The target is a short-chain-enoyl-CoA hydratase from Pseudomonadota.

Target sequence: MNMDAEIEDLVLVDFDDRGDAGRIARVTFNNPEKRNALGVGGKQRFINVMTELRHDTSLRALVITGAGNKSFVGGSNLADMRHYNPADGHAASTKTHYACDSVRTFPVPVIARINGYCFGSGMEIAAAADMRVAADHAKFGMPETRFGIPSGMEAALLPRLIGWGKAVELVLTGDHIDAEEAQRIGFLQKLVPYSELDLAIEGWIDSLLSCGQNAIRVQKRLINDWERMAITDAAKVGIEAIASCYATDEPRTLMNAFLNRKKG

Starting nanobody, numbered sequentially along the chain: QVQLQESGGGLVQPGGSLRLSCAASGSVGKIDSMGWYRQAPGKQREQVATIFSRYGTYYADSVKGRFTISRDNAKNTVYLQMNSLKPEDTAVYYCNADDESRILPFGDSWGQGTQVTVSS

Co-folded model of the target and the binder:
């Protein structure tokens, strides 16, 4: 009981209730004394939270962030990792992949609120989000090779996000980049002072709340399909997805609302 | 490693002012942030103010408008100007530097603390 309560505190869940518009979830990595580093327990808690939340049909978006103002996720727990045998390494890496995959495949948009240090598995989790905003003091990097292991799981998302050359540079050297560089290379969609992080996110939430709820969920599934399909096949899947939206009342309702505004 | 030396604490009457200093030495070229935390008896340590290198600053709500953090990069020293002091500000104030680590584990450093007492 106390051990389960302590694990539950490693990842916090809060909701922003928007009435008839639905809810925004906020998921907070909560290990600030260790730069919000994620051990096996923290990763499993995060996976469980995401698995539960994906069934909440009232959700319109999810925000992931770190506690405090110093770190988003500073990586994994090196004190444990230095004792791993190959089976331990395989199990821990599998859990990192599942944590990232729970973000990438989440049924509504996921926003990474990068409040500080974003390293290793933290950068992979952020890469798995749909959009990223960072505080201007944030730092980024894939330092795994400095510890004798590769960046192997969702580091594979980086070439599409920041270009091949920059992705290879980061994973090979383990060098850090600052938030201005992360924005310049396309990793971040927004870069703001720490105090403006929530205002920046509110702009995105306002846009998302103006969209059809079903249409956004369909769009998120199509985005995942694009990652795995040639463009011609993705277009065919898109035709079927659009047709399925016309089986709901959303297109008629939203298109009529727009056309009635114009007739004013 | 970064070593931190605090100074400037003391006893002051309500409404008074103090200026804390924290000088960093050692591997100072790797510092990402410097700041101040405080711990009152029976309470958890709380972040008071942090300066993030060439970027912005953070202040706890309880001190906004009264405390100002600043940094002299040439001396690798951070200052906390504390104005309009209240009895609630009584605490041990700790300097913290989060030094740049190329890799994990984290390399932050703490000073030994300086007592600030606000009483009539």
């Amino acid at each position: 009981m106390n051990m389960d309560a302590e694990i539950e505190d490693l990842v916090l869940v809060d909701f922003d209730d928007r009435g008839d518009a639905g809810r925004i979830a906020r998921v907070t990595f909560n290990n600030p004394e260790k730069r919000n580093a994620l051990g096996v327990g923290g990763k499993q808690r995060f996976i469980n939270v995401m698995t539960e939340l994906r069934h909440d049909t009232s959700l319109r978006a999810l925000v992931i962030t770190g506690a405090g103002n110093k770190s988003f996720v500073g990586g994994s727990n090196l004190a444990d990792m230095r004792h791993y045998n190959p089976a331990d390494g395989h199990a821990a890496s599998t859990k990192t992949h599942y944590a990232c995959d729970s973000v990438r495949t989440f049924p509504v948009p996921v926003i990474a609120r990068i409040n500080g240090y974003c390293f290793g598995s933290g950068m992979e989790i952020a890469a798995a989000a749909d959009m990223r905003v960072a505080a201007d003091h944030a730092k980024f990097g894939m330092p795994e090779t400095r510890f004798g292991i590769p960046s192997g799981m969702e580091a594979a998302l980086l070439p599409r996000l920041i270009g091949w050359g920059k992705a290879v540079e980061l994973v090979l050297t383990g060098d850090h980049i600052d938030a201005e560089e992360a924005q310049r290379i396309g990793f971040l969609q927004k870069l703001v002072p720490y105090s403006e992080l929530d205002l920046a996110i509110e702009g995105w939430i306002d846009s998302l709340l103006s969209c059809g709820q079903n249409a956004i969920r369909v769009q998120k599934r199509l985005i995942n399909d694009w990652e795995r399909m040639a463009i011609t096949d993705a277009a065919k899947v898109g035709i079927e997805a659009i047709a399925s939206c016309y089986a709901t009342d959303e297109p008629r309702t939203l298109m009529n609302a727009f056309l009635n505004r114009k007739k004013g | 490693q970064v070593q931190l030396q605090e100074s400037g604490g003391g006893l002051v009457q309500p409404g008074g002012s103090l200026r804390l200093s924290c000088a960093a030495s050692g591997s100072v070229g790797k510092i990402d942030s410097m700041g101040w935390y405080r711990q009152a008896p029976g309470k958890q340590r709380e972040q008071v103010a942090t300066i993030f290198s060439r970027y912005g600053t953070y202040y706890a709500d309880s001190v906004k408008g009264r405390f100002t953090i600043s940094r002299d990069n040439a001396k690798n020293t951070v200052y906390l100007q504390m104005n309009s002091l209240k009895p609630e500000d009584t605490a041990v104030y700790y300097c913290n530097a989060d030094d740049e680590s190329r890799i994990l584990p984290f390399g932050d450093s703490w000073g030994q603390g300086t007592q600030v007492t606000v009483s009539s």

All structures and binding effects here are predictions from computer models, not measurements.

## Trial 1: Positions 52 and 105

Are the nanobody replacements F52->I and P105->K harmful or helpful to the complex?

Result: Predicted to be very harmful. In the starting design, F52 in CDR2 rests against the target's N69, K70 and H137, while P105 in CDR3 grazes target L78. The variant cannot be placed reliably on the target, so there are no new contacts to show which replacement is responsible.

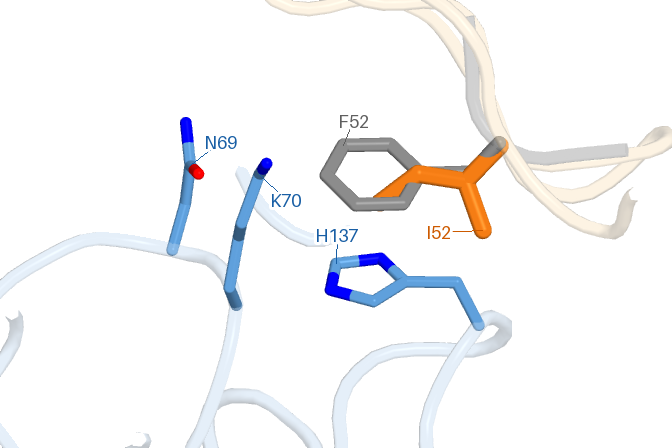
F52->I near target N69, K70 and H137, with the variant overlaid on the earlier pose, the old side chain gray, the new one orange and target residues blue. Dashes in these pictures mark polar contacts in a single prediction; a bond that most other predictions lack is treated as absent in the text.

## Trial 2: Positions 98 and 103

How would you describe the impact of D98->G and I103->V on binding?

Result: Strongly negative, the prediction says. In CDR3, D98 forms a salt bridge with target R35 and lies against target Y117, while I103 meets the target's P143, R146 and F147. No dependable binding arrangement emerges afterward. Glycine gives up the charge and loosens the backbone, making it a plausible but unproven culprit.

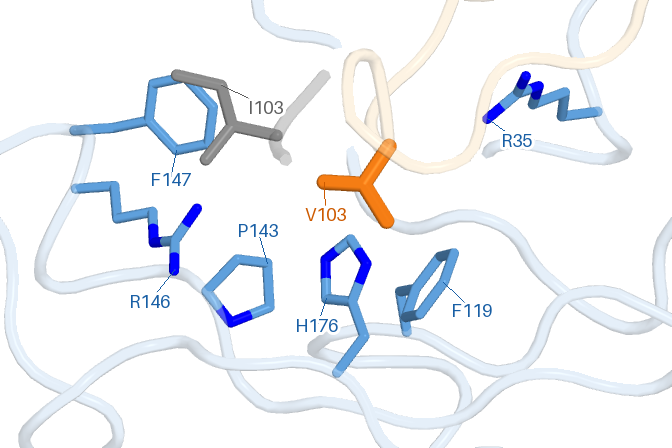
I103->V among target residues including P143, R146 and F147.

## Trial 3: Positions 98 and 105

Which label fits D98->W with P105->W: beneficial, detrimental or neutral?

Result: Severely detrimental in the model. Again, the nanobody finds no convincing position. Tryptophan cannot reproduce D98's salt bridge to target R35, and two bulky rings may be hard to accommodate in this loop.

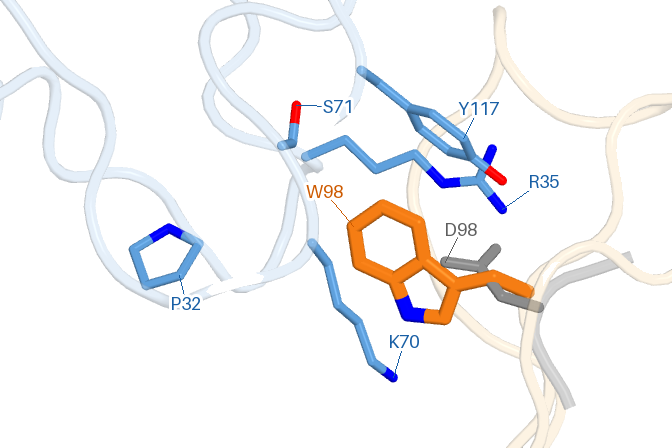
D98->W near target R35, K70 and Y117.

## Trial 4: Positions 98 and 108

What do D98->E and D108->S do to the strength of the complex?

Result: They are predicted to weaken it greatly. Glutamate keeps the charge that pairs with target R35 but extends it farther, while serine removes a second CDR3 acid that brushes the same arginine. The resulting structure is too uncertain to tell whether altered reach or lost charge matters more.

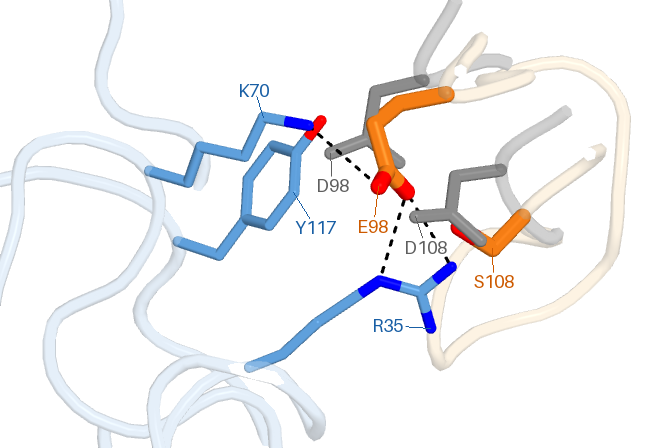
D98->E and D108->S with target R35, K70 and Y117.

## Trial 5: Positions 100 and 102

What is the verdict on E100->W with R102->G: tighter, looser or the same binding?

Result: Tighter, as computed. Both original CDR3 residues only skim target H176. Now W100 settles against that histidine, G102 makes no lasting contact, and the binder's L104 gains packing with target P143. A broad indole ring probably covers this surface better than glutamate, though glycine may also help the loop adjust. Both replacements enter the parent sequence, the base for subsequent changes.

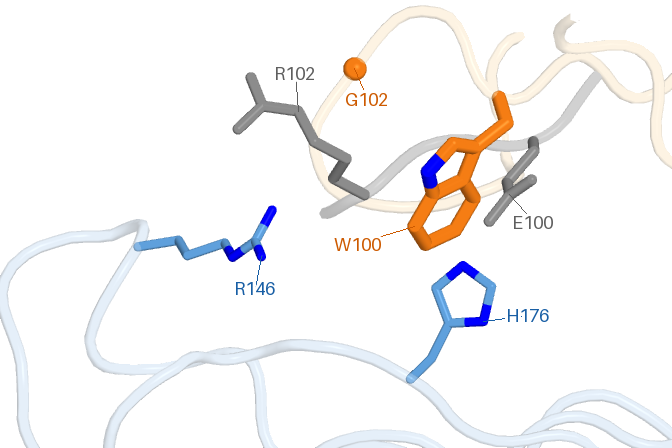
E100->W and R102->G beside target R146 and H176.

## Trial 6: Positions 55 and 103

Would Y55->G with I103->V be a step backward for this binder?

Result: No, the prediction is more like standing still. Glycine abandons Y55's packing against target D136 and H137, while valine keeps I103's contacts with target R146 and F147. The binder's W100 also reaches target K139. The CDR2 tyrosine seems dispensable, unless that gain masks its loss. Neither replacement is kept.

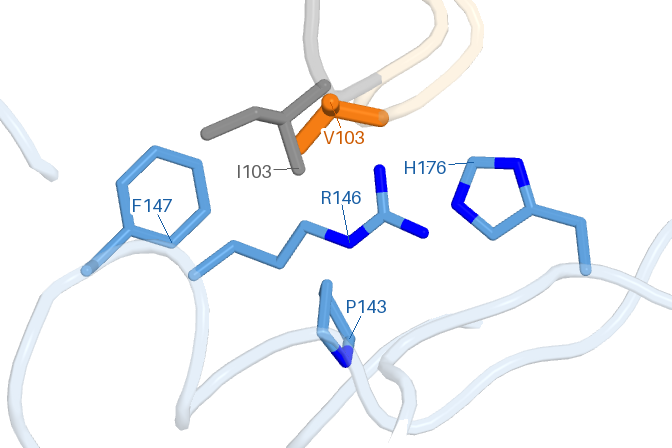
I103->V with target P143, R146, F147 and H176.

## Trial 7: Positions 52 and 54

Are F52->Y and R54->Y harmful or helpful to the complex?

Result: Very harmful, according to the model. Like F52, Y52 leans on target H137, and it now hydrogen bonds to target N69, including its backbone. Y54 lies against target K139 and D178, but R54's salt bridges to target D178 and E180 are gone. Losing a positive charge beside these acids probably outweighs the new hydrogen bonds.

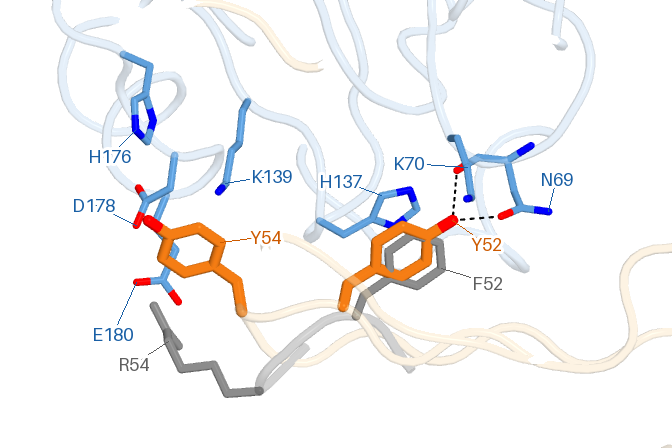
F52->Y and R54->Y near target N69, H137, K139, D178 and E180.

## Trial 8: Positions 52 and 104

How would you describe the impact of F52->N and L104->T on binding?

Result: Negative, going by the prediction. N52 loses the phenylalanine's hold on target N69 and H137. L104 nestles against the target's hydrophobic F119, P143 and F147, whereas T104 retains only P143. The nanobody shifts, making new framework contacts with target N30 and P32 but losing R54's salt bridges and the hydrogen bond from Y37 to target K70. Smaller, polar side chains appear to anchor it less well.

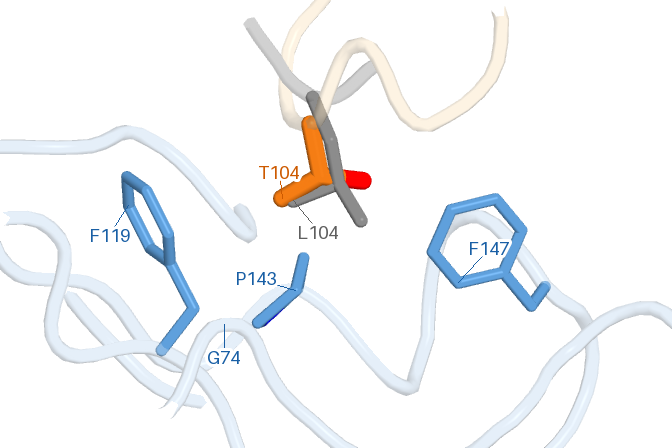
L104->T with target G74, F119, P143 and F147.

## Trial 9: Positions 55 and 103

Which label fits Y55->R with I103->L: beneficial, detrimental or neutral?

Result: Computed to be neutral. R55 keeps the tyrosine's contact with target D136 and forms a salt bridge with target E180. However, R54 loses its own bridge to that glutamate, suggesting an exchange with little net gain, and F52 leaves target N69. Leucine meets target R146 and F147 just as isoleucine does. The parent sequence stays unchanged.

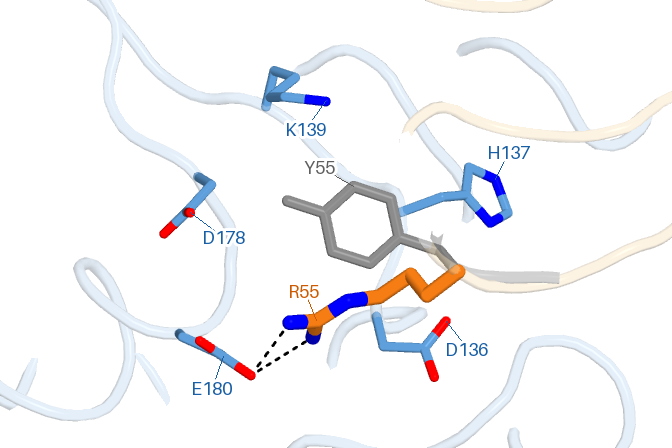
Y55->R near target D136, H137 and E180.

## Trial 10: Positions 53 and 56

What do S53->D and G56->S do to the strength of the complex?

Result: They are expected to strengthen it. Neither original CDR2 residue touches the target consistently. Now D53 forms a salt bridge with target K139, and S56 hydrogen bonds to target D136. The binder's Y58 and W100 gain packing, while F52 and Y55 lose some. Giving unused positions complementary polar partners plausibly explains the gain, though their shares cannot be separated. Both replacements join the parent sequence.

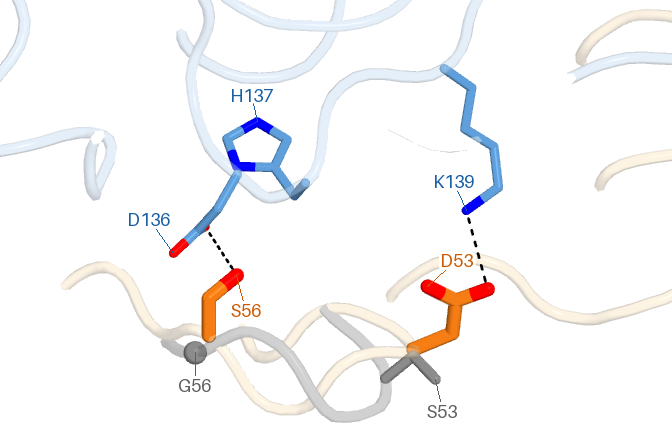
S53->D and G56->S with target D136, H137 and K139.

## Trial 11: Positions 103 and 104

What is the verdict on I103->G with L104->T: tighter, looser or the same binding?

Result: Looser in the model. In the parent sequence, I103 rests on target R146 and F147, and L104 on target L78, F119, P143 and F147. Their successors make only glancing contact, and the binder's D108 loses a salt bridge to target K70. This largely hydrophobic patch seems to need more nonpolar bulk than glycine and threonine supply.

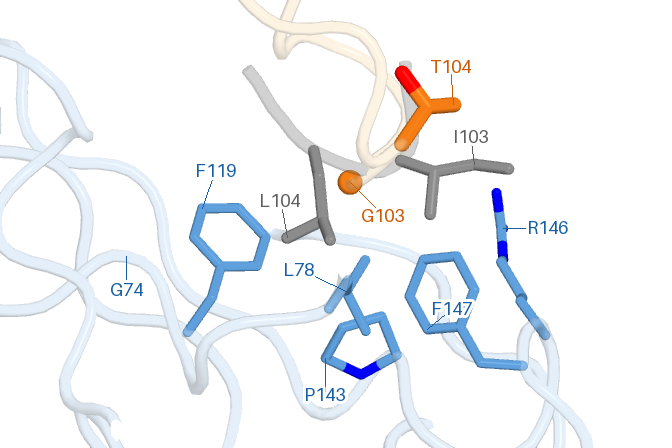
I103->G and L104->T near target L78, F119, P143, R146 and F147.

## Trial 12: Positions 54 and 105

Would R54->E with P105->R be a step backward for this binder?

Result: Yes, predicted binding worsens sharply. E54 turns a salt bridge with target D178 into a close approach of like charges. P105 by now sits against target R35, Y117 and F119, but arginine finds no stable partner there, and neighboring I103 and L104 lose some existing contacts. Repulsion and a disturbed CDR3 probably both contribute.

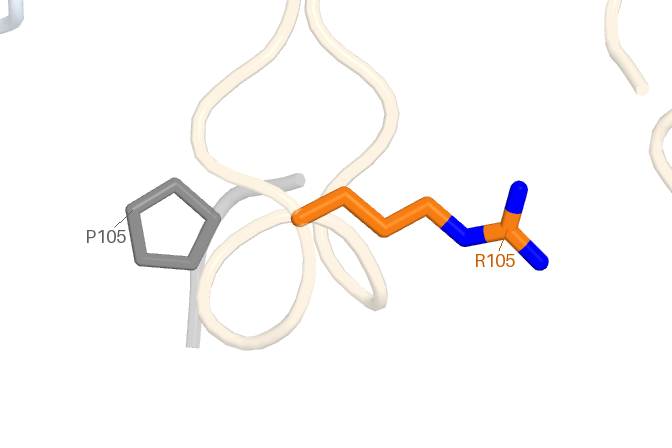
P105->R, with the old binder overlaid on the new pose and no target residue near enough to draw.

## Trial 13: Positions 54 and 105 again

Are R54->Q and P105->G harmful or helpful to the complex?

Result: Predicted to be harmful. Neither new residue keeps a regular contact, so the bridge to target D178 and the proline's packing both vanish. The binder's D98 loses its hydrogen bond to target Y117, and W100 leaves target Y117 and K139. New contacts from G102 and I103 apparently cannot compensate. The setback is smaller than in trial 12, perhaps partly because glutamine avoids charge repulsion.

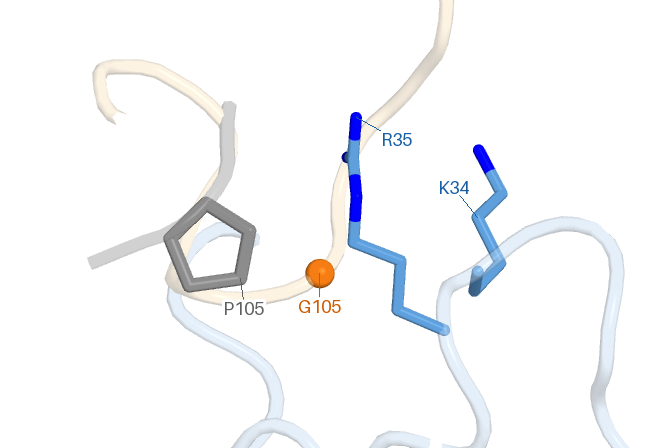
P105->G near target K34 and R35, with the old binder overlaid on the new pose.

## Trial 14: Position 33

How would you describe the impact of S33->D on binding?

Result: Negative, as modelled. S33 in CDR1 only brushes target K70, whereas aspartate presses against it and forms a salt bridge. These contacts do not explain the decline. One possibility is that this lysine, already paired with the binder's D108, cannot repay the cost of stripping water from another acid.

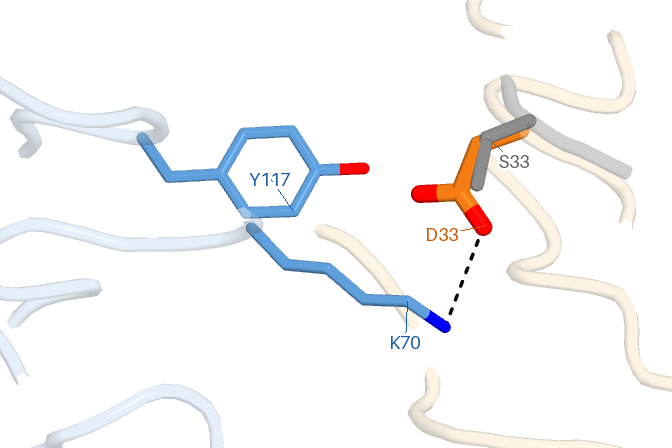
S33->D beside target K70 and Y117.

## Trial 15: Position 58

Which label fits Y58->S: beneficial, detrimental or neutral?

Result: Detrimental to computed binding. Serine still touches target Y194, the tyrosine's partner, and adds a hydrogen bond to target N69. But the binder's framework residue Q47 loses its own bond to that asparagine. With one hydrogen bond traded for another, the smaller packing surface is a likely cause.

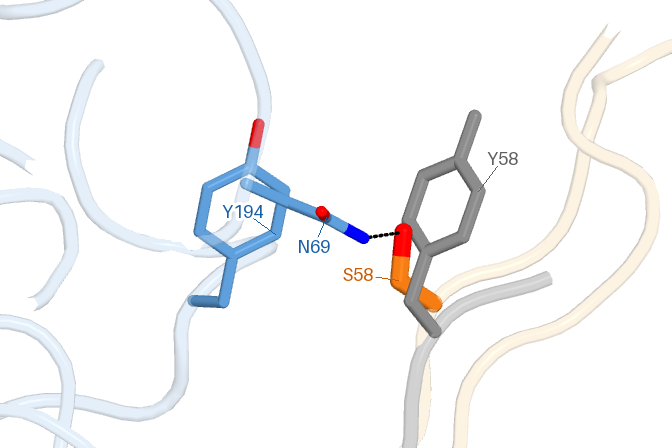
Y58->S with target N69 and Y194.

## Trial 16: Position 52

What does F52->W do to the strength of the complex?

Result: It is predicted to strengthen it. In the parent sequence, F52 lies against only target H137, whereas tryptophan spans target N69 and H137. This replacement comes alone, so it earns the credit, probably because its larger ring covers more surface. It is kept.

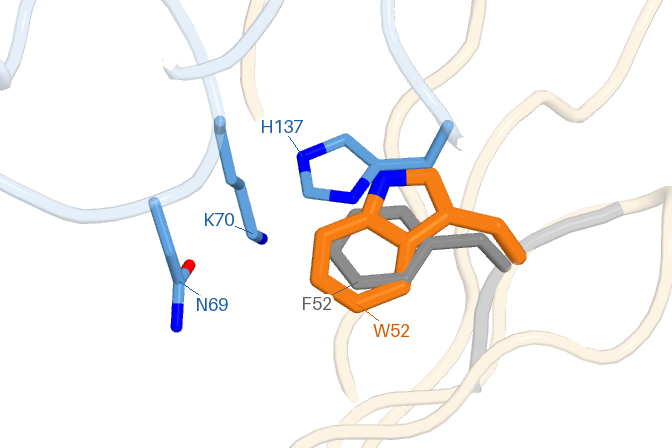
F52->W with target N69, K70 and H137.

## What this target wants from a binder

The best design carries F52->W, S53->D, G56->S, E100->W and R102->G. It is predicted to bind far better than the starting nanobody, and its interface is modelled with confidence.

Final sequence: QVQLQESGGGLVQPGGSLRLSCAASGSVGKIDSMGWYRQAPGKQREQVATIWDRYSTYYADSVKGRFTISRDNAKNTVYLQMNSLKPEDTAVYYCNADDWSGILPFGDSWGQGTQVTVSS

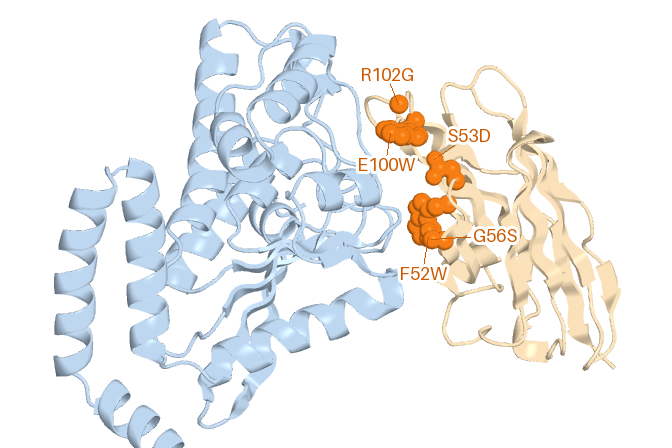
The whole final complex, with the target pale blue, the binder pale orange and side chains that differ from the start shown as orange spheres.

The predictions favor broad aromatic side chains at binder positions 52, 58 and 100. W52 covers target N69 and H137, Y58 meets target Y194, and W100 reaches target Y117, F119, K139 and H176. They also favor nonpolar residues at 103 to 105, around target F119 and F147. Isoleucine, valine and leucine all seem acceptable at 103, while L104 and P105 appear worth preserving. Position 55 looks permissive.

The favored charges are specifically placed: binder R54 opposite target D178 and E180, D32 and D53 opposite target K139, and D98 and D108 opposite target R35. Hydrogen bonds from binder Y37, Q47 and N96 to target N69 or K70 complete the interface, though those positions go untested.

The predictions disfavor variants that replace R54 or D98, shrink the aromatic residues at 52 or 58, or strip nonpolar bulk from CDR3, although most of that evidence comes from paired replacements. They also disfavor aspartate at 33, where even a new salt bridge comes with weaker predicted binding.